# Designing a minibinder for the HPr family phosphocarrier protein

The target is an HPr family phosphocarrier protein from the PVC group.

Target sequence: MPFVSRDIVVSNKLGLHARPAMQFVDLANQFASNITVRKAAIPAGANPDEQPAEDAVDADGKSVMQMIILAATEGTTLKIEAEGEDAEKAVRELAELFDSKFGEE

Starting binder: SNMTPEEIREKHYQVKAMLKEAEDLIKELLEKVTDPATRKLLRQDAEAVKILKGQFEAAPYDPDNLESLIRILGMALKTLYKIRAQ

Predicted complex (target, then binder):
């Protein structure tokens, strides 16, 4: 099965609150692919002991409740992953939704 | 949206009722369900409902906020009732 992964940055000021989470999930549910959204832990700084993104929180991109818990704010980098026959289209359209700021500022 | 003040008021109280219904149902299910995976989902739902309650309180009469919350809470309640039925 095709697997596609793409990094995106949350660029809307209010971040991934209820309205954009619903828009994401509505779009995600139009695709057959399994969709996962990961939030990388943001480093505290240039600390030698700092753990990179391995502590990321995973959310089912078709579950609005899990997307809400993700709590991604403006400036957060997310990784959108899709696996399935329509994975490339799914990631492209979901990334475009982020790039358009969910129609917000 | 283009809601009347009366429609906004009705949806405001609908969201309040749905938040309470979800809270109560999650509490009921956590007292009855023993499956660890299902209990984890119920605890996640409890955390999400807390976040949604905060989002409601931040804009309690905003039509777009209310519409989004009604849809989200509706989906959540449907799943919770499905768990209770099984």
């Amino acid at each position: 099965m095709p697997f596609v992964s793409r990094d995106i940055v949350v660029s809307n000021k209010l971040g991934l609150h209820a309205r954009p989470a619903m828009q994401f999930v509505d779009l995600a549910n139009q695709f057959a692919s399994n969709i996962t959204v990961r939030k990388a832990a943001i480093p505290a700084g240039a600390n030698p002991d700092e753990q990179p993104a391995e502590d990321a929180v995973d959310a089912d991109g078709k579950s609005v409740m899990q997307m809400i818990i993700l709590a991604a704010t403006e400036g957060t980098t997310l990784k959108i992953e899709a696996e399935g026959e329509d994975a490339e289209k799914a990631v492209r359209e979901l990334a475009e939704l982020f790039d358009s700021k969910f129609g917000e500022e | 949206s283009n809601m009347t003040p009366e429609e906004i008021r009705e949806k405001h109280y609908q969201v309040k009722a749905m938040l309470k219904e979800a809270e109560d149902l999650i509490k009921e299910l956590l007292e009855k369900v023993t499956d660890p995976a299902t209990r984890k989902l119920l605890r996640q739902d409890a955390e999400a409902v807390k976040i949604l309650k905060g989002q409601f309180e931040a804009a309690p009469y905003d039509p777009d906020n209310l519409e989004s919350l009604i849809r989200i809470l509706g989906m959540a309640l449907k799943t919770l009732y499905k768990i209770r039925a099984q």

Every structure and outcome here is a computed prediction, not a laboratory measurement.

## The middle of the binding face

Problem: What's the binding outcome of I72K, on the binder's third helix?

Solution: A predicted reduction. Binder I72 rests against target A18 and V64, and with lysine there the binder cannot be placed reliably. Burying a charge among nonpolar side chains is probably costly. The starting design remains the current lead.

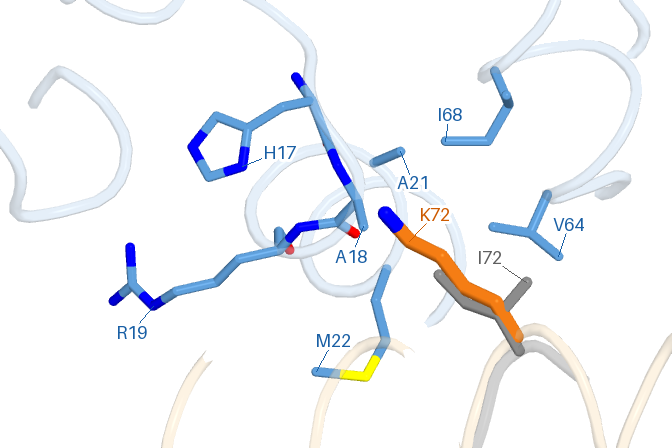
I72K overlaid on the earlier pose, with the old side chain gray, the new one orange, and target residues including A18, M22 and V64 blue. Throughout, dashed lines are the polar contacts of just the one model drawn; the description keeps to bonds found in a majority of the models.

Problem: Verdict on A48Q, in the binder's second helix?

Solution: Detrimental, as modelled. The alanine nestles against target M65 and I69, while the glutamine candidate has no dependable bound position. A polar amide likely suits these greasy neighbours poorly, so alanine stays.

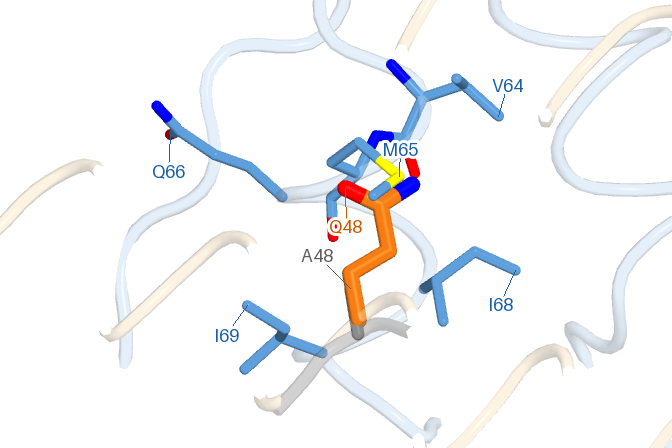
A48Q overlaid on the earlier pose, near target M65, I68 and I69.

Problem: With M75I, on helix 3, is binding to the target tightened or loosened?

Solution: Tightened, by the look of the prediction. Methionine only grazes target V64, whereas isoleucine settles against target M22. A shorter, branched side chain may offer a firmer hydrophobic surface. M75I joins the current lead.

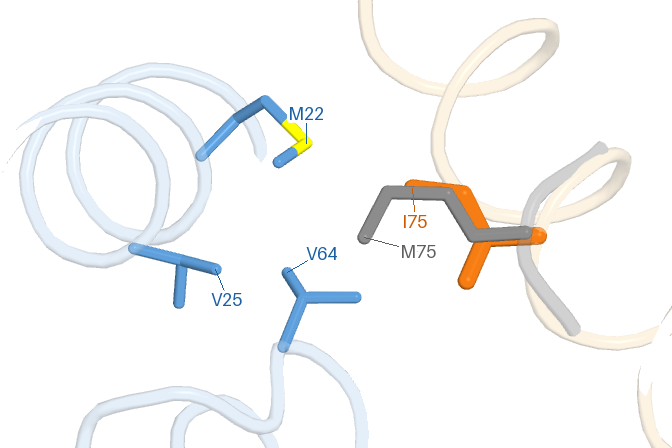
M75I with target M22, V25 and V64.

Problem: Tell me plainly whether I72S helps or harms binding.

Solution: It harms predicted binding badly and is dropped. Isoleucine covers target A18 and V64, but with serine no trustworthy complex emerges. Small and polar, serine presumably leaves that hydrophobic patch unfilled.

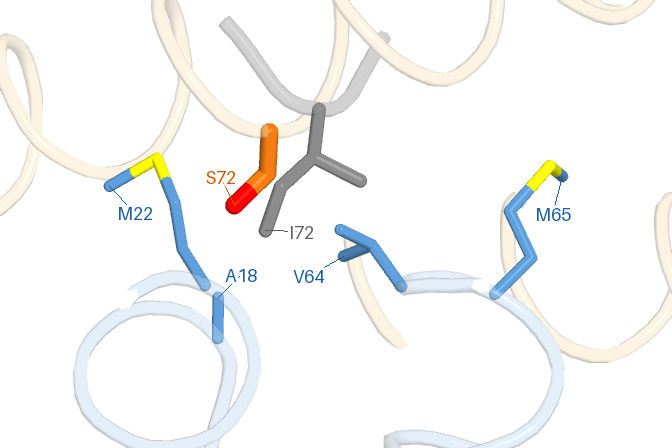
I72S with target A18, M22, V64 and M65.

Problem: What's the binding outcome of S68Q, one turn earlier on helix 3?

Solution: A large computed reduction. Binder S68 lies against target A18 and R19, and glutamine leaves the binder's placement uncertain. Both side chains are polar, so length is the likelier trouble, as the proteins may sit too close here for glutamine. Serine is retained.

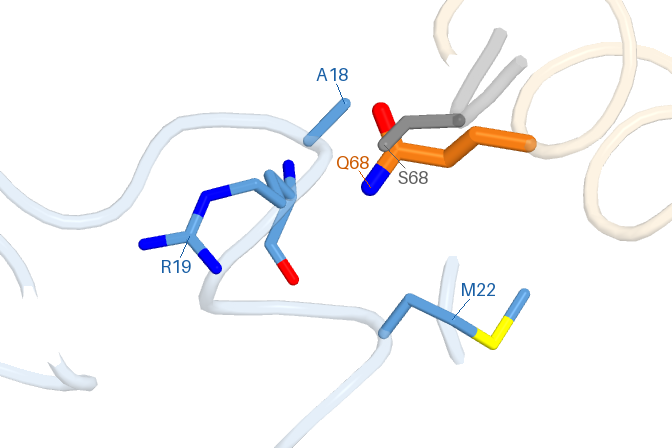
S68Q with target A18, R19 and M22.

Problem: Verdict on L52A/I72R, which alters helices 2 and 3 together?

Solution: Strongly detrimental in the prediction, and neither is kept. In the current lead, binder L52 meets target M65 and I68, and binder I72 meets target A18 and V64. The candidate has no reliable docking arrangement. Removing nonpolar bulk and introducing a charge could each hurt, but their shares cannot be separated.

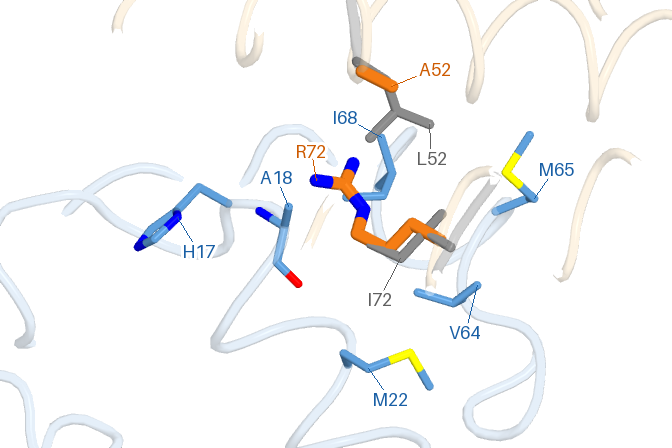
L52A/I72R overlaid on the earlier pose, near target A18, V64, M65 and I68.

## Around target M65 and D26

Problem: With A76L, on helix 3, is binding tightened or loosened?

Solution: Loosened, going by the prediction. Leucine touches target M65 just as alanine does, yet binder Q44 loses target I69, binder D45 loses target M65, and binder I75 loses target M22. The added bulk may wedge the surfaces apart. Alanine stays.

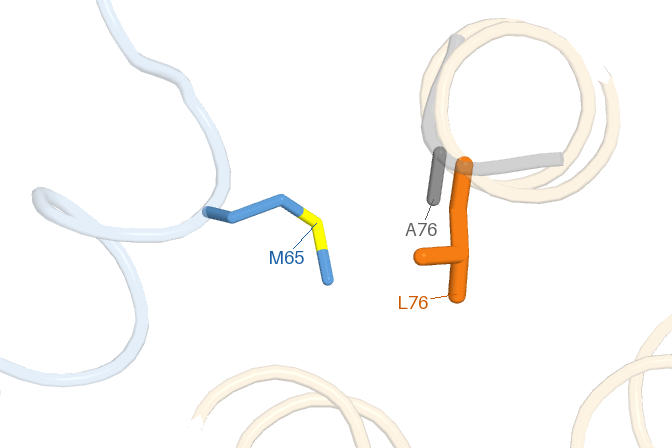
A76L beside target M65.

Problem: Does R71E, also on helix 3, help or harm?

Solution: It harms modelled binding. Arginine lies along target M22 and forms a salt bridge with target D26. Glutamate keeps the first contact but puts a negative charge near the aspartate, probably turning attraction into repulsion. Binder I51 gains a contact with target I69, which is not enough, and arginine remains.

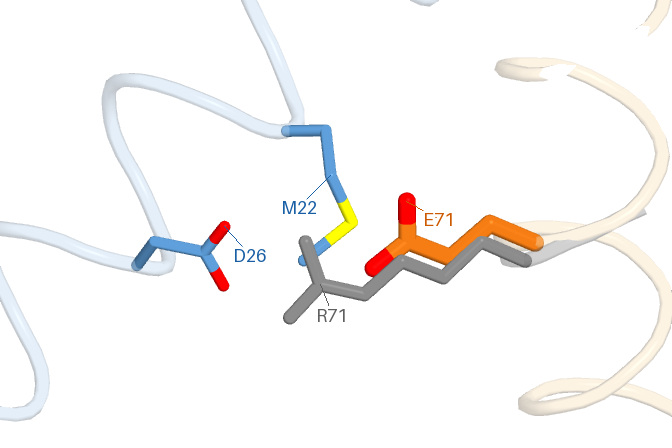
R71E with target M22 and D26.

Problem: What's the binding outcome of D45Y, on helix 2?

Solution: A large predicted improvement. Both residues contact target M65, but an aromatic ring is plausibly a much better partner for methionine than a carboxylate, which prefers water. Elsewhere, binder L69 picks up target A18 and binder I72 picks up target M22. The current lead now carries D45Y/M75I.

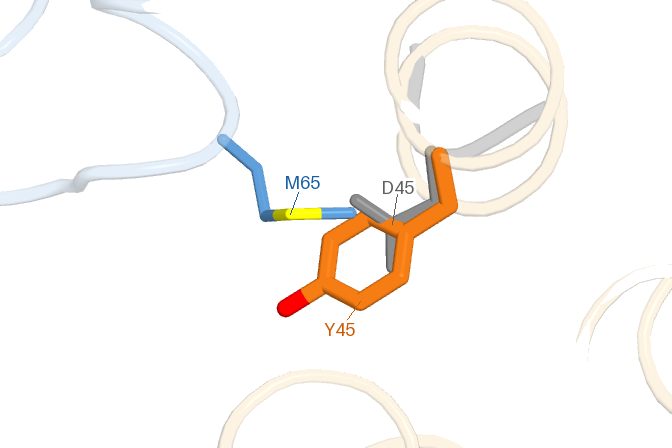
D45Y beside target M65.

## Helix 3 and the surface around target A18

Problem: Verdict on N65L/L80A, toward opposite ends of helix 3?

Solution: Beneficial, as computed, and both enter the current lead. Binder N65 only brushes target A18, and leucine brushes target H17 as well. Binder position 80 makes no lasting contact with either side chain. Meanwhile, binder A48 gains target I68, and binder I72 and I75 gain target M65, while binder L69 slips from target A18 and binder I75 from target M22. This suggests a small repositioning, but the changed residues' own contacts do not explain the gain, and neither can take the credit alone.

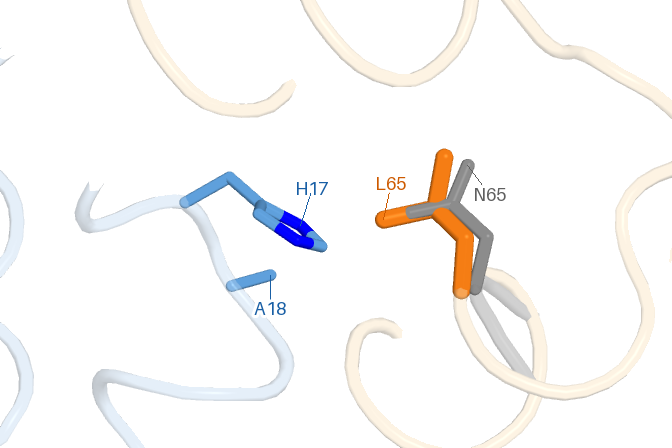
N65L with target H17 and A18.

Problem: With I72M, is binding tightened or loosened?

Solution: Greatly loosened in the prediction, so isoleucine stays. Methionine keeps target A18, M22 and V64 and adds target A21 and I68, but gives up target M65. Binder A48 also loses target I68. Being hydrophobic seems insufficient here, and isoleucine's compact, branched shape may matter too.

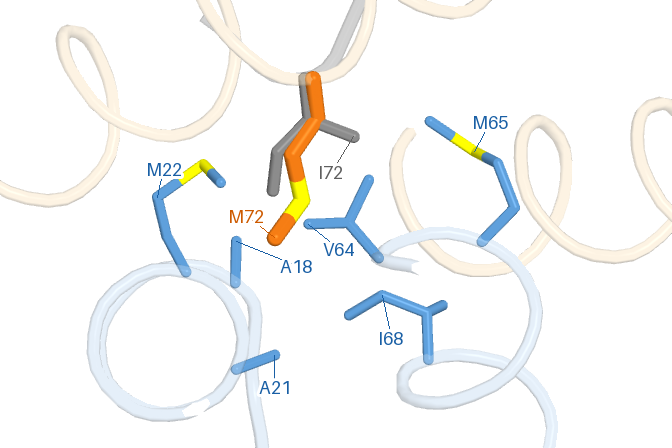
I72M with target A18, A21, M22, V64, M65 and I68.

Problem: Tell me plainly whether S68A helps or harms.

Solution: Neither, really, as modelled. Alanine sits against target A18 and R19 as serine does. Taken with the glutamine candidate, this suggests that small size matters more than the hydroxyl. The current lead keeps serine.

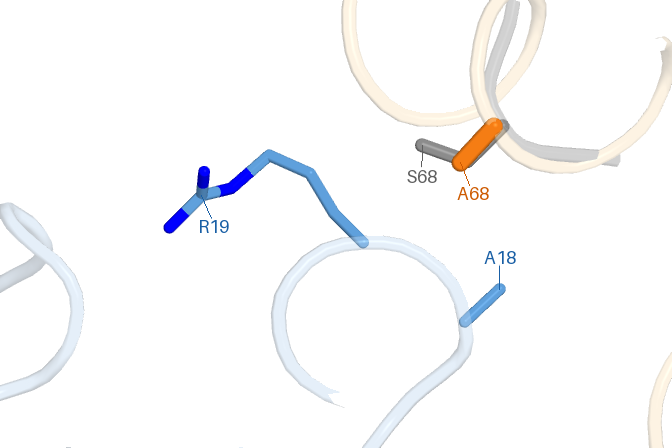
S68A with target A18 and R19.

## Helix 2 and its neighbours on helix 3

Problem: What's the binding outcome of Q44R/Y45F, adjacent changes on helix 2?

Solution: An expected reduction, and the pair is set aside. Arginine keeps glutamine's contact with target I69 and adds target Q66, while phenylalanine stays on target M65. Binder L69 regains target A18, but binder A48 loses target I68, and binder I72 and I75 lose target M65. Central packing may suffer from the new arginine, the missing hydroxyl or both.

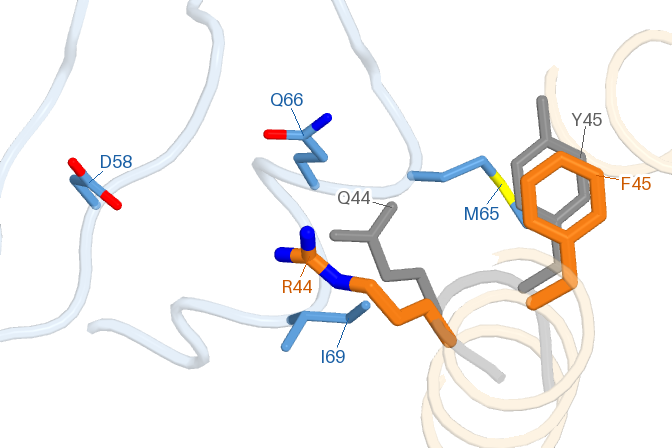
Q44R/Y45F with target D58, M65, Q66 and I69.

Problem: Verdict on E47D/I75Y, on helices 2 and 3 respectively?

Solution: Detrimental, by prediction. The shorter acid still reaches target I69, while tyrosine leans on target M22 where isoleucine meets target M65. The ring may fit less neatly, though the pairing prevents blaming it alone. Neither change is carried forward.

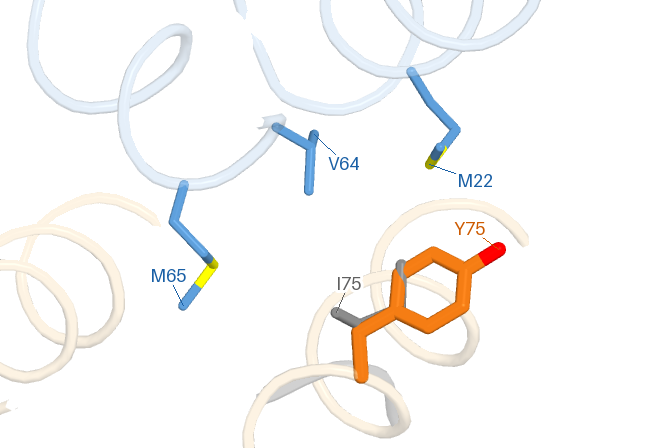
I75Y with target M22, V64 and M65.

Problem: With A48W, is binding tightened or loosened?

Solution: Sharply loosened, as computed. Alanine is tucked among target M65, I68 and I69, and the tryptophan candidate finds no convincing placement. Its large, rigid ring probably cannot fit, and the change is discarded.

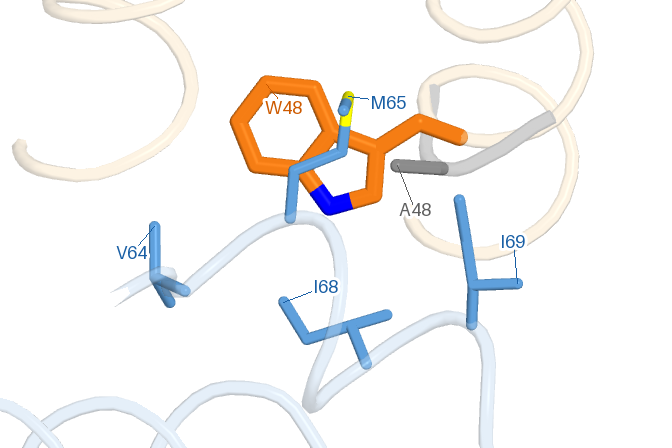
A48W with target V64, M65, I68 and I69.

Problem: And A48M, does it help or harm?

Solution: Neither, in predicted terms. Methionine contacts target M65 and I68 but not target I69. Binder Q44 gains target M65, while binder I72, I75 and A76 lose it. A flexible nonpolar chain can apparently be accommodated where glutamine and tryptophan cannot, though without net benefit. Alanine remains.

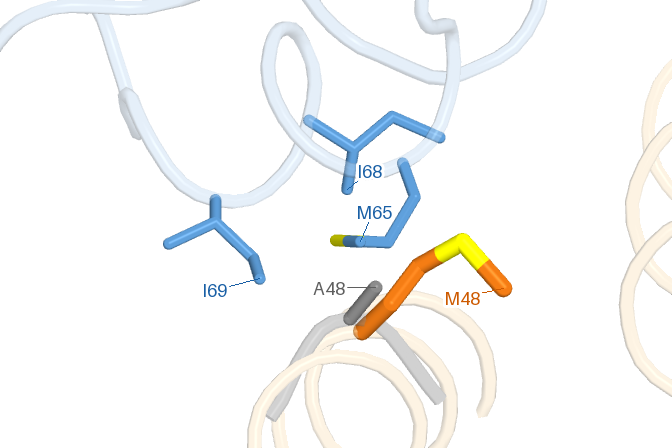
A48M with target M65, I68 and I69.

Problem: What's the binding outcome of L69M, on the binder's third helix?

Solution: No meaningful predicted shift. Leucine and methionine both just skim target A18, so this conservative swap likely has little to disturb. The current lead is unchanged.

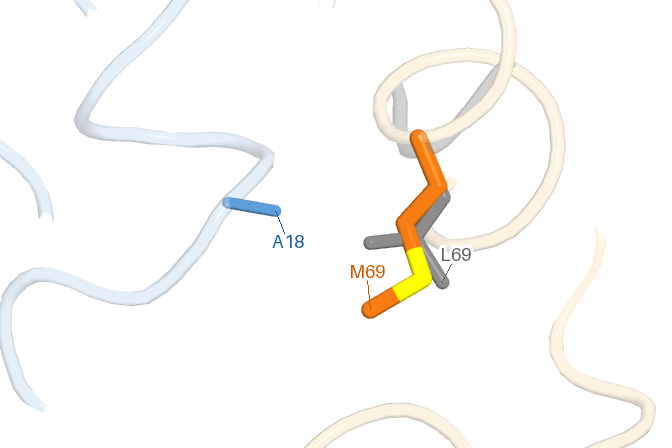
L69M beside target A18.

## The whole interface

The best design carries D45Y/N65L/M75I/L80A. It is predicted to bind far better than the start, with a confidently modelled interface.

Final binder: SNMTPEEIREKHYQVKAMLKEAEDLIKELLEKVTDPATRKLLRQYAEAVKILKGQFEAAPYDPDLLESLIRILGIALKTAYKIRAQ

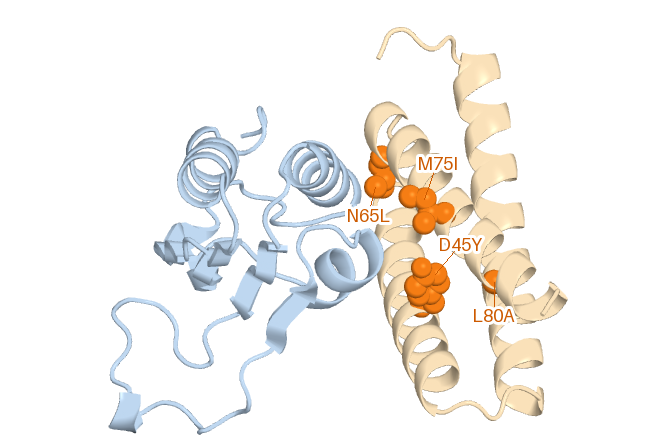
The final complex, with the target pale blue, the binder pale orange and the side chains that differ from the start as orange spheres.

The predictions favor a closely fitted, mostly nonpolar face over target A18, M22, V64, M65, I68 and I69. At its centre, binder position 72 does best with isoleucine, ahead of lysine, serine and even methionine. Tyrosine at binder 45, against target M65, brings the largest gain, and isoleucine is preferred to methionine at binder 75.

Small side chains suit the close approaches: alanine at binder 48, where methionine is also tolerated, serine or alanine at binder 68, and alanine at binder 76. Binder 71 favors a positive arginine opposite target D26. Binder I51 and L52 cover target I68, binder Q44 and E47 flank target I69, and binder Q55 touches target H17 and hydrogen bonds to the backbone of target A18, though none of these is changed in isolation. N65L/L80A is supported only as a pair.

The predictions argue against charged or polar replacements at binder 72, glutamine or tryptophan at binder 48, extra bulk at binder 68 or 76, and an acid facing target D26.